# Tuning a nanobody against a Leptospira anti-sigma factor antagonist

The target, an anti-sigma factor antagonist from Leptospira: MILNEILISTEKIDNVQVLKLQGSINSFTEKKFRDVLTVAVRRGPVIMDLEDVHLISSTGVQALKEVSQASFSNKNKLVLVNISKAVVNVFKMAGLNGFFLIAPDEEAALKIASKR

The starting nanobody: EVQLVESGGGLVQPGGSLRLSCAASGRPISKYYMAWYRQAPGKGRELVAGITHNDDTNYADSVKGRFTISRDNAKNTLYLQMNSLRPEDTAVYYCAALLAYWFGDAATSADDVDYWGQGTLVTVSS

Predicted complex (target, then binder):
């Protein structure tokens, strides 16, 4: 069942970790998502590519918020790119103003992540 | 690098309209969160309107319903249509480009702007 899986691919460009996520962030996958992303933001700046993520449940939103908070706590930027319309709508419905730094693509995100 | 040049400012009576333009060069504006900021005498720069790379727009409460931000990617130009102008809209208006933005209506600090134009003065007065 692909709904119970999330694939996380990691590429490093200089000191920036580019994580490409594939699947859904839900009650079945949020632990893996949270564990991987929390370690990543502890290590350095992170770009999270959400091109292939179209489903985020309420538990998934909570996990993403916790990753964002961990990014602030570790002073390592977390930049989201390639966010689908479905994910944007989830963010609007959940009232997540000010939680996520968004760039239009990886090129822009790399420039932002390398600034701090 | 993107260079931004504003035009269209001037003197207008209350209730009037102006359209501001921001011509961009160097890099396509489609790669940025584009915004208009304004600075009234004795005040800091404040966000007026923004438009994301996906054409989602946001507006300061003070201009919502009266101002419209838009862009023409083929002409690499950002616009601000200002209707029903009031004396409190008097300010220098700045075109701005940002590589990233915080999701939602959260205020985007002027300190987060990556590229500024030189500004165009709008005066709303009898």
């Amino acid at each position: 069942m692909i709904l119970n899986e999330i694939l996380i691919s990691t590429e490093k460009i200089d000191n920036v970790q580019v994580l490409k996520l594939q699947g859904s962030i839900n009650s079945f996958t949020e632990k893996k998502f949270r564990d991987v992303l929390t370690v990543a933001v502890r290590r350095g700046p992170v770009i999270m590519d959400l091109e292939d993520v179209h489903l985020i449940s309420s538990t998934g939103v909570q996990a993403l918020k916790e990753v964002s908070q961990a990014s602030f706590s570790n002073k390592n930027k977390l930049v989201l790119v390639n966010i689908s319309k479905a994910v944007v709508n989830v963010f609007k419905m959940a009232g997540l103003n000010g939680f996520f730094l968004i760039a239009p693509d990886e090129e822009a995100a790399l420039k932002i992540a390398s600034k701090r | 690098e993107v260079q931004l040049v504003e035009s269209g400012g001037g003197l207008v009576q209350p209730g009037g309209s102006l359209r501001l333009s921001c011509a961009a060069s160097g890099r396509p504006i489609s790669k940025y969160y584009m915004a208009w900021y304004r600075q009234a005498p004795g005040k800091g720069r404040e966000l007026v309107a923004g438009i994301t790379h996906n054409d989602d727009t946001n507006y300061a409460d003070s201009v919502k319903g009266r101002f419209t931000i838009s862009r023409d990617n083929a002409k690499n130009t950002l616009y601000l249509q200002m209707n029903s102008l009031r004396p409190e809209d008097t300010a220098v208006y700045y075109c701005a480009a940002l590589l990233a933005y915080w999701f939602g209506d959260a205020a985007t600090s002027a300190d987060d702007v990556d590229y500024w134009g030189q500004g165009t003065l709008v005066t709303v007065s009898s």

The site centers on a target loop, Gly98 to Phe100, and the nonpolar strand that follows, Leu101 to Ala103. Beyond Pro104 lie Ala108 and Ile112, among charged neighbors.

The nanobody approaches mainly through its third binding loop, CDR3. Binder residues Leu99 to Phe103 cover this surface, with Tyr101 and Phe103 making backbone-to-backbone hydrogen bonds. Binder Arg27, Lys31 and Asp114 form salt bridges with target Glu107, Asp105 and Lys115, respectively.

All structures and outcomes here are computed, not measured. Numbering is sequential along each chain, with no antibody scheme. Substitutions are always in the binder, and each candidate is built from and compared with the reference, the best design so far.

## 1. p.Trp102Arg

True or false: p.Trp102Arg would favor binding relative to the reference? False; it is predicted to disfavor binding.

In CDR3, Trp102 lies against target Gly98, Phe99, Phe100 and Leu101. Arginine still reaches Gly98 and Leu101 but loses both phenylalanines. A slim, charged side chain is probably a poor replacement for a broad ring on this nonpolar patch.

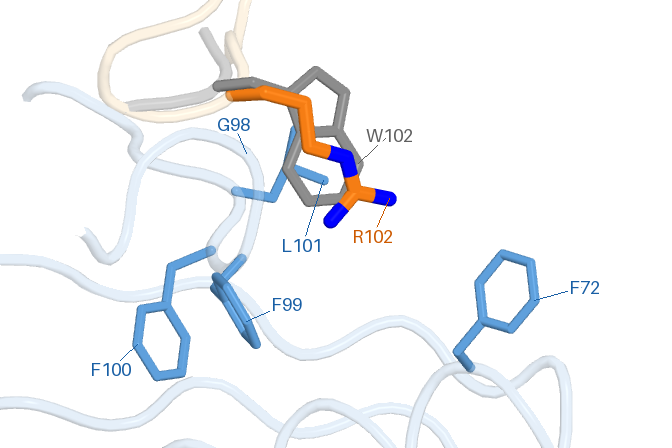
The p.Trp102Arg site, with the old side chain in gray, the new one in orange, and target Phe72 and Gly98 to Leu101 in blue. The close-ups each come from a single predicted structure, whose polar contacts are dashed; the description keeps to bonds found in a majority of the models.

## 2. p.Lys31Arg, p.His53Asn, p.Asp56Phe, p.Gly104Phe

Do these four substitutions enhance binding? No, they sharply reduce predicted binding.

In the reference, Lys31 in CDR1 pairs with target Asp105, and His53 in CDR2 rests on target Pro104. Binder Asp56 grazes target Val88 and Lys92, as binder Gly104 does target Asn97. The candidate cannot be placed reliably, so it offers no contacts to compare. Replacing a flexible glycine might distort CDR3, but that is conjecture.

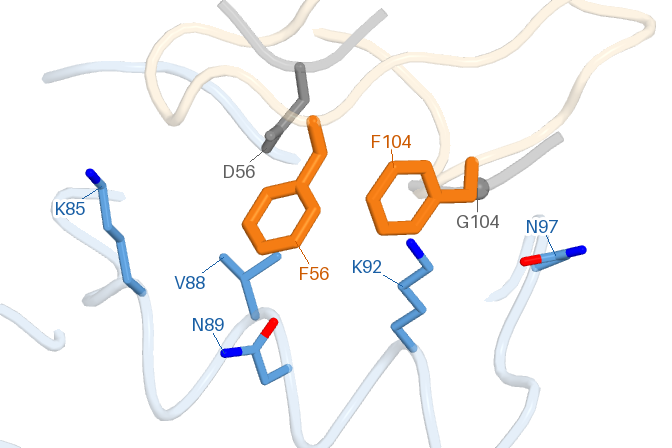
Substitutions p.Asp56Phe and p.Gly104Phe with target Val88, Lys92 and Asn97.

## 3. p.Arg27Asn, p.Lys31Trp, p.Tyr101Val, p.Trp102Tyr

What would you anticipate from this combination? A large decline in predicted binding.

It removes the CDR1 charges that pair with target Glu107 and Asp105, and shrinks two CDR3 side chains lying along target Gly98 to Ile102. No dependable complex emerges, and the damage cannot be traced to any one substitution.

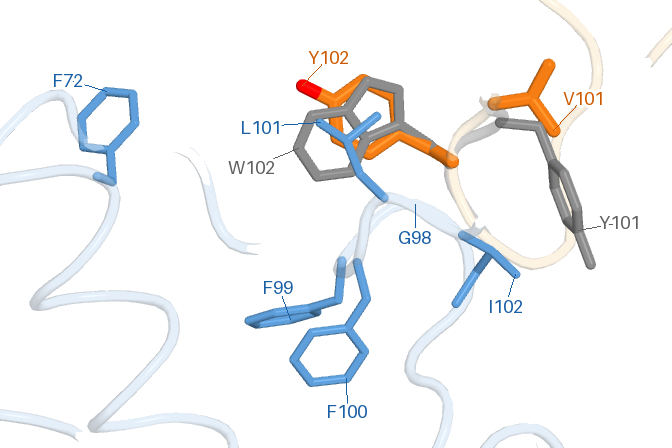
Substitutions p.Trp102Tyr and p.Tyr101Val beside target Phe72 and Gly98 to Ile102.

## 4. p.Tyr101Glu

Would p.Tyr101Glu make the nanobody bind any differently? Yes, it is expected to bind more weakly.

Glutamate keeps the backbone hydrogen bond to target Ile102 but loses the tyrosine's packing against that residue. A carboxylate has little to offer a hydrocarbon side chain, which may explain the decline. A new contact between binder Phe103 and target Val88 does not make up for it.

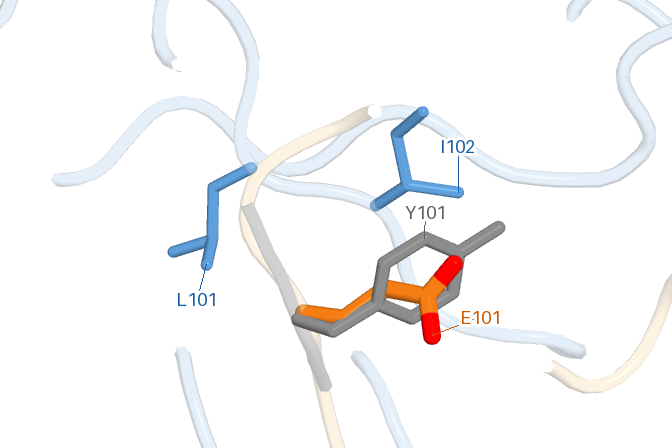
Substitution p.Tyr101Glu next to target Leu101 and Ile102.

## 5. p.Trp102His

Is the p.Trp102His candidate worse at binding than the reference? Yes, it is predicted to be worse.

Histidine retains only target Gly98 from the tryptophan's footprint, although binder Phe103 again picks up target Val88. Aromaticity alone seems insufficient here: the smaller, more polar ring leaves the nonpolar neighbors untouched.

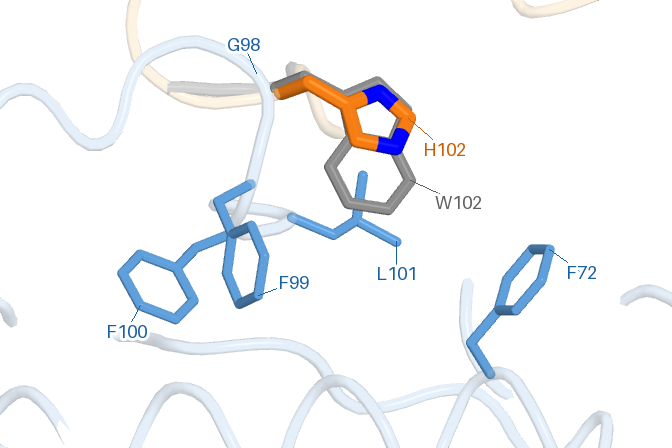
Substitution p.Trp102His with target Phe72 and Gly98 to Leu101.

## 6. p.Tyr33Phe, p.Met34Ile, p.His53Asn, p.Thr108Glu

Would you call this candidate a stronger or weaker binder? Neither; its computed binding is comparable.

In CDR1, Phe33 settles against target Ile102, Ala103 and Pro104, where tyrosine has no lasting contact. Binder Asn53 stays on target Pro104, and binder Lys31 gains a salt bridge to target Glu107. Binder positions 34 and 108 remain uninvolved. The contacts do not explain why these gains bring no benefit, and the reference stands.

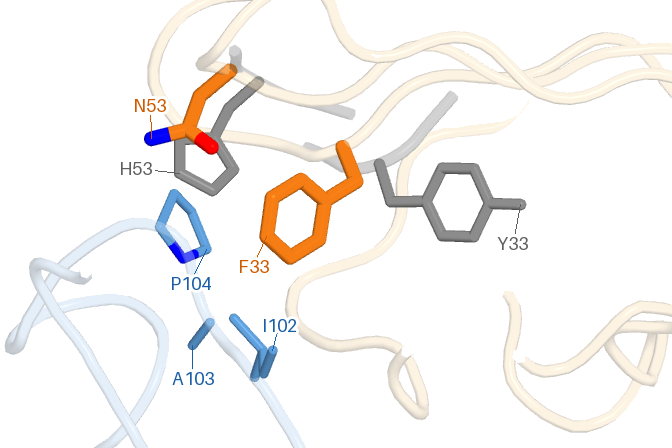
Substitutions p.Tyr33Phe and p.His53Asn near target Ile102, Ala103 and Pro104.

## 7. p.Arg27Lys, p.Ala100Met, p.Phe103Met, p.Ala106Gln

True or false: this set would favor binding? False; it is predicted to disfavor binding strongly.

In the reference, the small binder Ala100 sits against target Leu101, Ala103 and Ile112, while binder Phe103 meets target Phe91, Lys92 and Ile102. Methionine might crowd the alanine's space. The changes at binder 27, which keeps its charge, and 106, which has no steady contact, look milder. With no trustworthy arrangement for the candidate, however, the cause stays open.

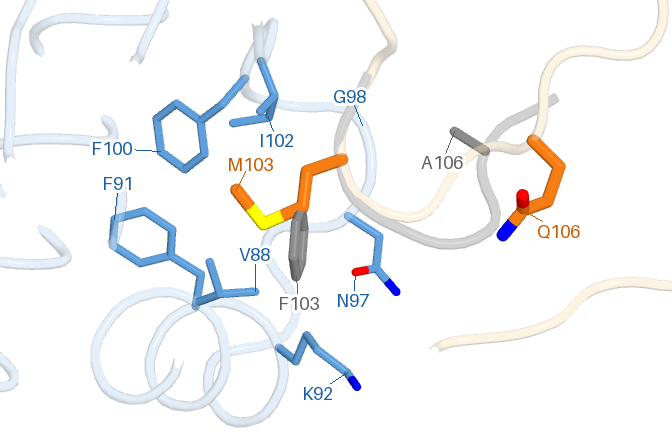
Substitutions p.Phe103Met and p.Ala106Gln with target Phe91, Lys92, Asn97 and Ile102.

## 8. p.Ala100Trp, p.Tyr101Val, p.Trp102Phe, p.Asp105Asn

Does this reworked CDR3 enhance binding? No, it reduces modelled binding.

Binder Trp100 keeps target Leu101 and Ile112 but loses Ala103, and binder Phe102 loses target Phe99 and Phe100. Binder Val101 preserves both the hydrogen bond and the packing with target Ile102, while binder position 105 makes no steady contact either way. Poorer coverage by CDR3 plausibly outweighs the new contacts of binder Tyr33 with target Ile102 to Pro104.

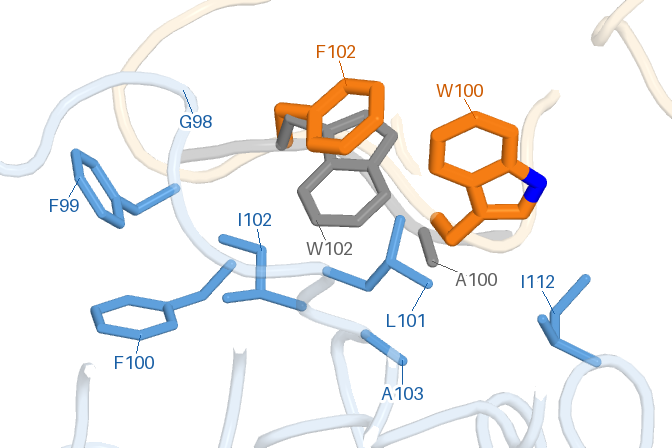
Substitutions p.Trp102Phe and p.Ala100Trp with target Gly98 to Ala103 and Ile112.

## 9. p.His53Asn

Would p.His53Asn alone change how the nanobody binds? No, predicted binding is essentially the same.

The CDR2 histidine leans on target Pro104, whereas asparagine only brushes it. That ring-against-ring contact appears to contribute little, and the starting design remains the reference.

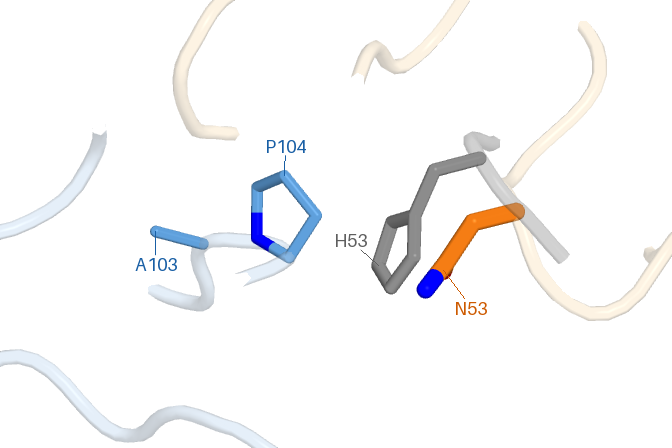
Substitution p.His53Asn beside target Ala103 and Pro104.

## 10. p.Lys31Arg, p.His53Asn, p.Asp56Val, p.Gly104Phe

Is this candidate worse at binding than the reference? Yes, far worse in the prediction.

It repeats candidate 2 with valine at binder position 56, near target Val88 and Lys92, and again finds no convincing fit. A bulky ring there is therefore not required for the failure. Since p.His53Asn is tolerated alone, suspicion falls on the loss of binder Asp56, the changes at 31 and 104, or some combination.

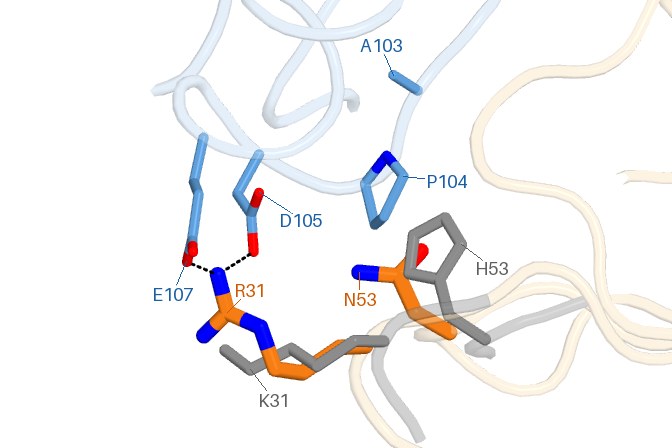
Substitutions p.Lys31Arg and p.His53Asn with target Pro104, Asp105 and Glu107.

## 11. p.Lys31Tyr

Would p.Lys31Tyr give a stronger or weaker binder? Stronger, according to the prediction.

This CDR1 position trades its salt bridge with target Asp105 for a hydrogen bond, and now lies against target Pro104, Asp105 and Ala108. Tyrosine probably suits this mixed surface because it combines a ring for packing with a polar hydroxyl. The substitution is carried forward in the new reference.

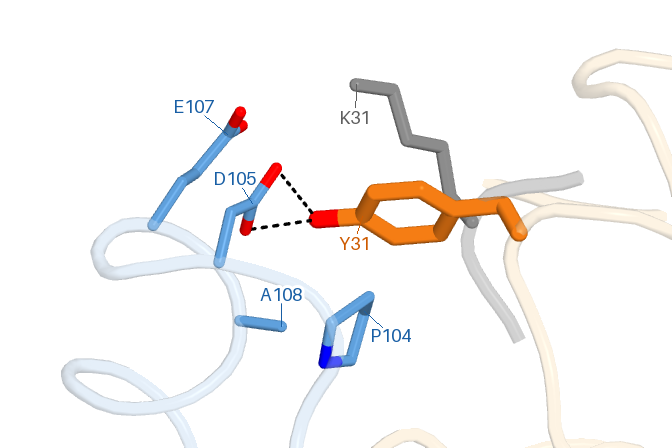
Substitution p.Lys31Tyr with target Pro104, Asp105, Glu107 and Ala108.

## 12. p.Asp56Glu

True or false: p.Asp56Glu would favor binding over the new reference? False; predicted binding is essentially unaffected.

In this reference, Asp56 in CDR2 forms a salt bridge with target Lys92. The longer glutamate keeps it and adds packing against target Val88 and Lys92, but binder Phe103 loses touch with target Ile102. The gain and loss may cancel, and the substitution is not kept.

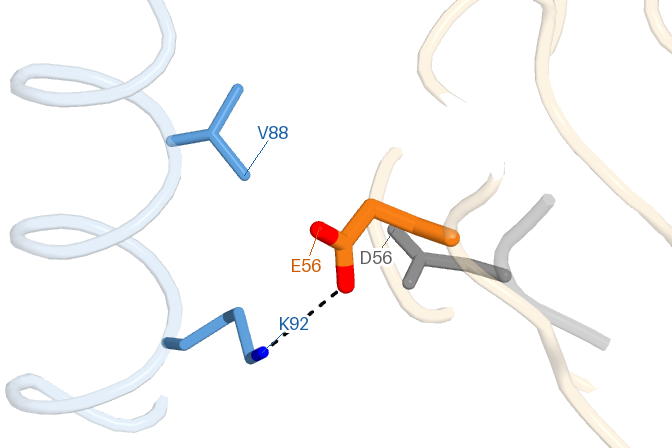
Substitution p.Asp56Glu near target Val88 and Lys92.

## 13. p.Tyr101Val

Does p.Tyr101Val on its own enhance binding? No, it reduces computed binding.

As with glutamate, the backbone hydrogen bond to target Ile102 survives while the packing disappears. Valine does make that contact in candidate 8, so its reach seems to depend on its neighbors. The larger tyrosine probably covers the isoleucine more dependably, and it stays.

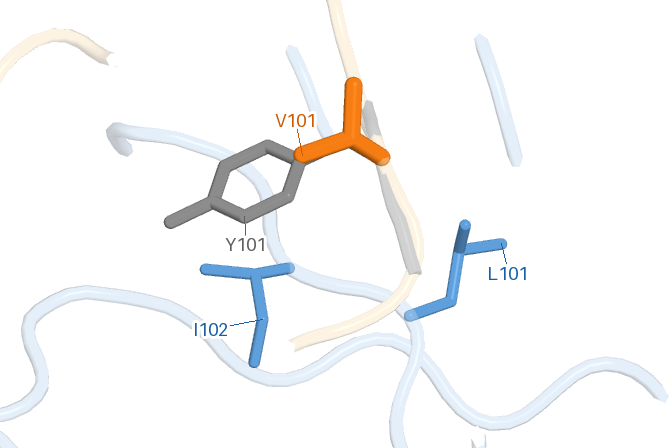
Substitution p.Tyr101Val beside target Leu101 and Ile102.

## 14. p.Arg27Tyr, p.Tyr31Asn, p.Leu99Tyr, p.Phe103Asn

What outcome would you anticipate from these four together? An improvement in predicted binding.

Binder Asn103 gives up the phenylalanine's contacts with target Phe91, Lys92 and Ile102. Instead it hydrogen-bonds to the backbone of target Leu96, Gly98, Phe99 and Phe100 and nestles against Phe100, while keeping its own backbone bonds. A small amide is well suited to the exposed peptide groups of a loop.

Binder Tyr99 holds target Lys111 and Ile112 but releases Ala108, which binder Tyr32 now covers. Binder Asn31 merely skims target Pro104, and the salt bridges from binder 27 and 56 to target Glu107 and Lys92 disappear. The new hydrogen bonds are a plausible source of the gain, but no candidate isolates them. All four substitutions enter the reference.

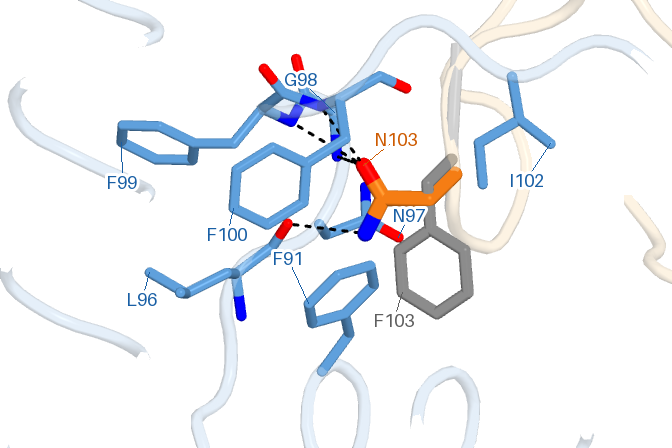
Substitution p.Phe103Asn with target Phe91, Leu96 to Phe100, and Ile102.

## 15. p.Tyr32Asp, p.Tyr99Arg, p.Ala100Leu, p.Asn103His

Would this candidate bind any differently from the reference? Yes, it is expected to bind far more weakly.

Its position on the target is too uncertain to read, so only the old contacts offer clues. Charges replace the binder rings on target Ala108, Lys111 and Ile112, with arginine potentially repelled by the lysine. Leucine may crowd the target strand, and histidine may not reproduce the asparagine's hydrogen bonds. Any of these could contribute.

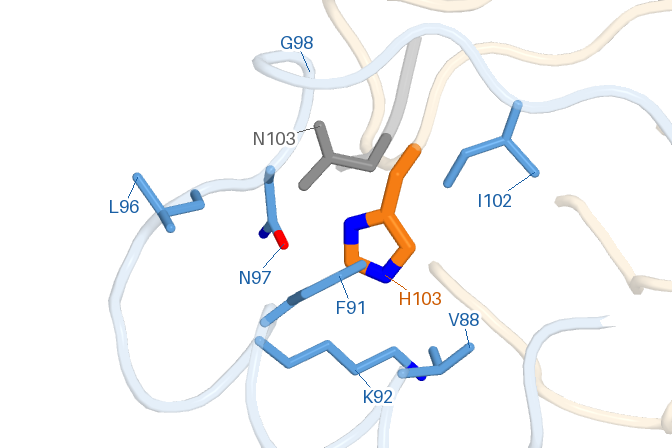
Substitution p.Asn103His with target Phe91, Lys92 and Leu96 to Gly98.

## 16. p.Asp114Thr

Is the p.Asp114Thr candidate worse at binding than the reference? Yes, it is predicted to be far worse.

Asp114, late in CDR3, forms a salt bridge with target Lys115. Neutral threonine makes no lasting contact with the target. So large a drop from one substitution suggests that this charge pair is an important anchor, though an effect on loop shape is also possible.

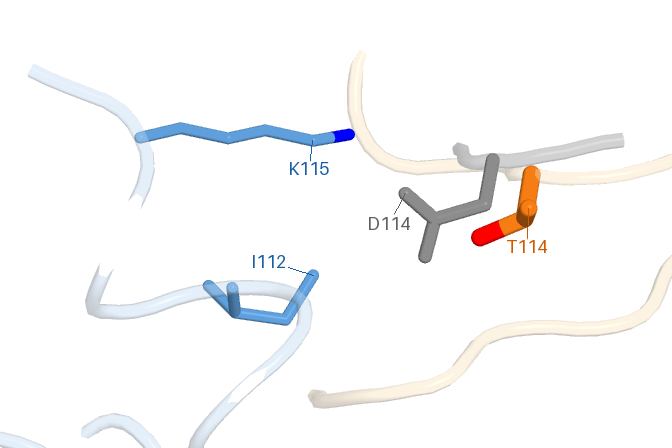
Substitution p.Asp114Thr near target Ile112 and Lys115.

## What this target wants

The best design overall is candidate 14: EVQLVESGGGLVQPGGSLRLSCAASGYPISNYYMAWYRQAPGKGRELVAGITHNDDTNYADSVKGRFTISRDNAKNTLYLQMNSLRPEDTAVYYCAALYAYWNGDAATSADDVDYWGQGTLVTVSS

It differs from the start by p.Arg27Tyr, p.Lys31Asn, p.Leu99Tyr and p.Phe103Asn. Its predicted binding is far better than the starting design's, with moderate confidence in the modelled interface. In that complex, binder Trp102 also reaches target Phe72, and binder Asp56 pairs with target Lys85.

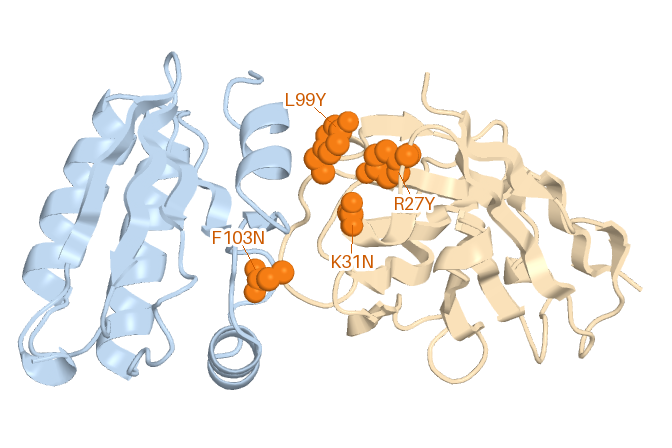
The whole final complex, with the target in pale blue, the binder in pale orange, and side chains that differ from the start as orange spheres.

The predictions favor an interface carried by CDR3. Single substitutions give the clearest guidance: keep a broad tryptophan at binder 102 over the target's nonpolar loop, a tyrosine at 101 against target Ile102, and a negative charge at 114 facing target Lys115.

With less certainty, because the evidence comes from combinations, they favor a small alanine at binder 100, a tyrosine at 99 over target Lys111 and Ile112, and an asparagine at 103 bonding to the target's loop backbone. The periphery is more forgiving. Tyrosine at binder 31 helps on its own yet is absent from the best design, and modest changes at 53 and 56 make little difference.

The predictions argue against smaller or charged side chains at binder 101 and 102, against removing the charge at 114, and against assuming that extra contacts at the rim will strengthen binding.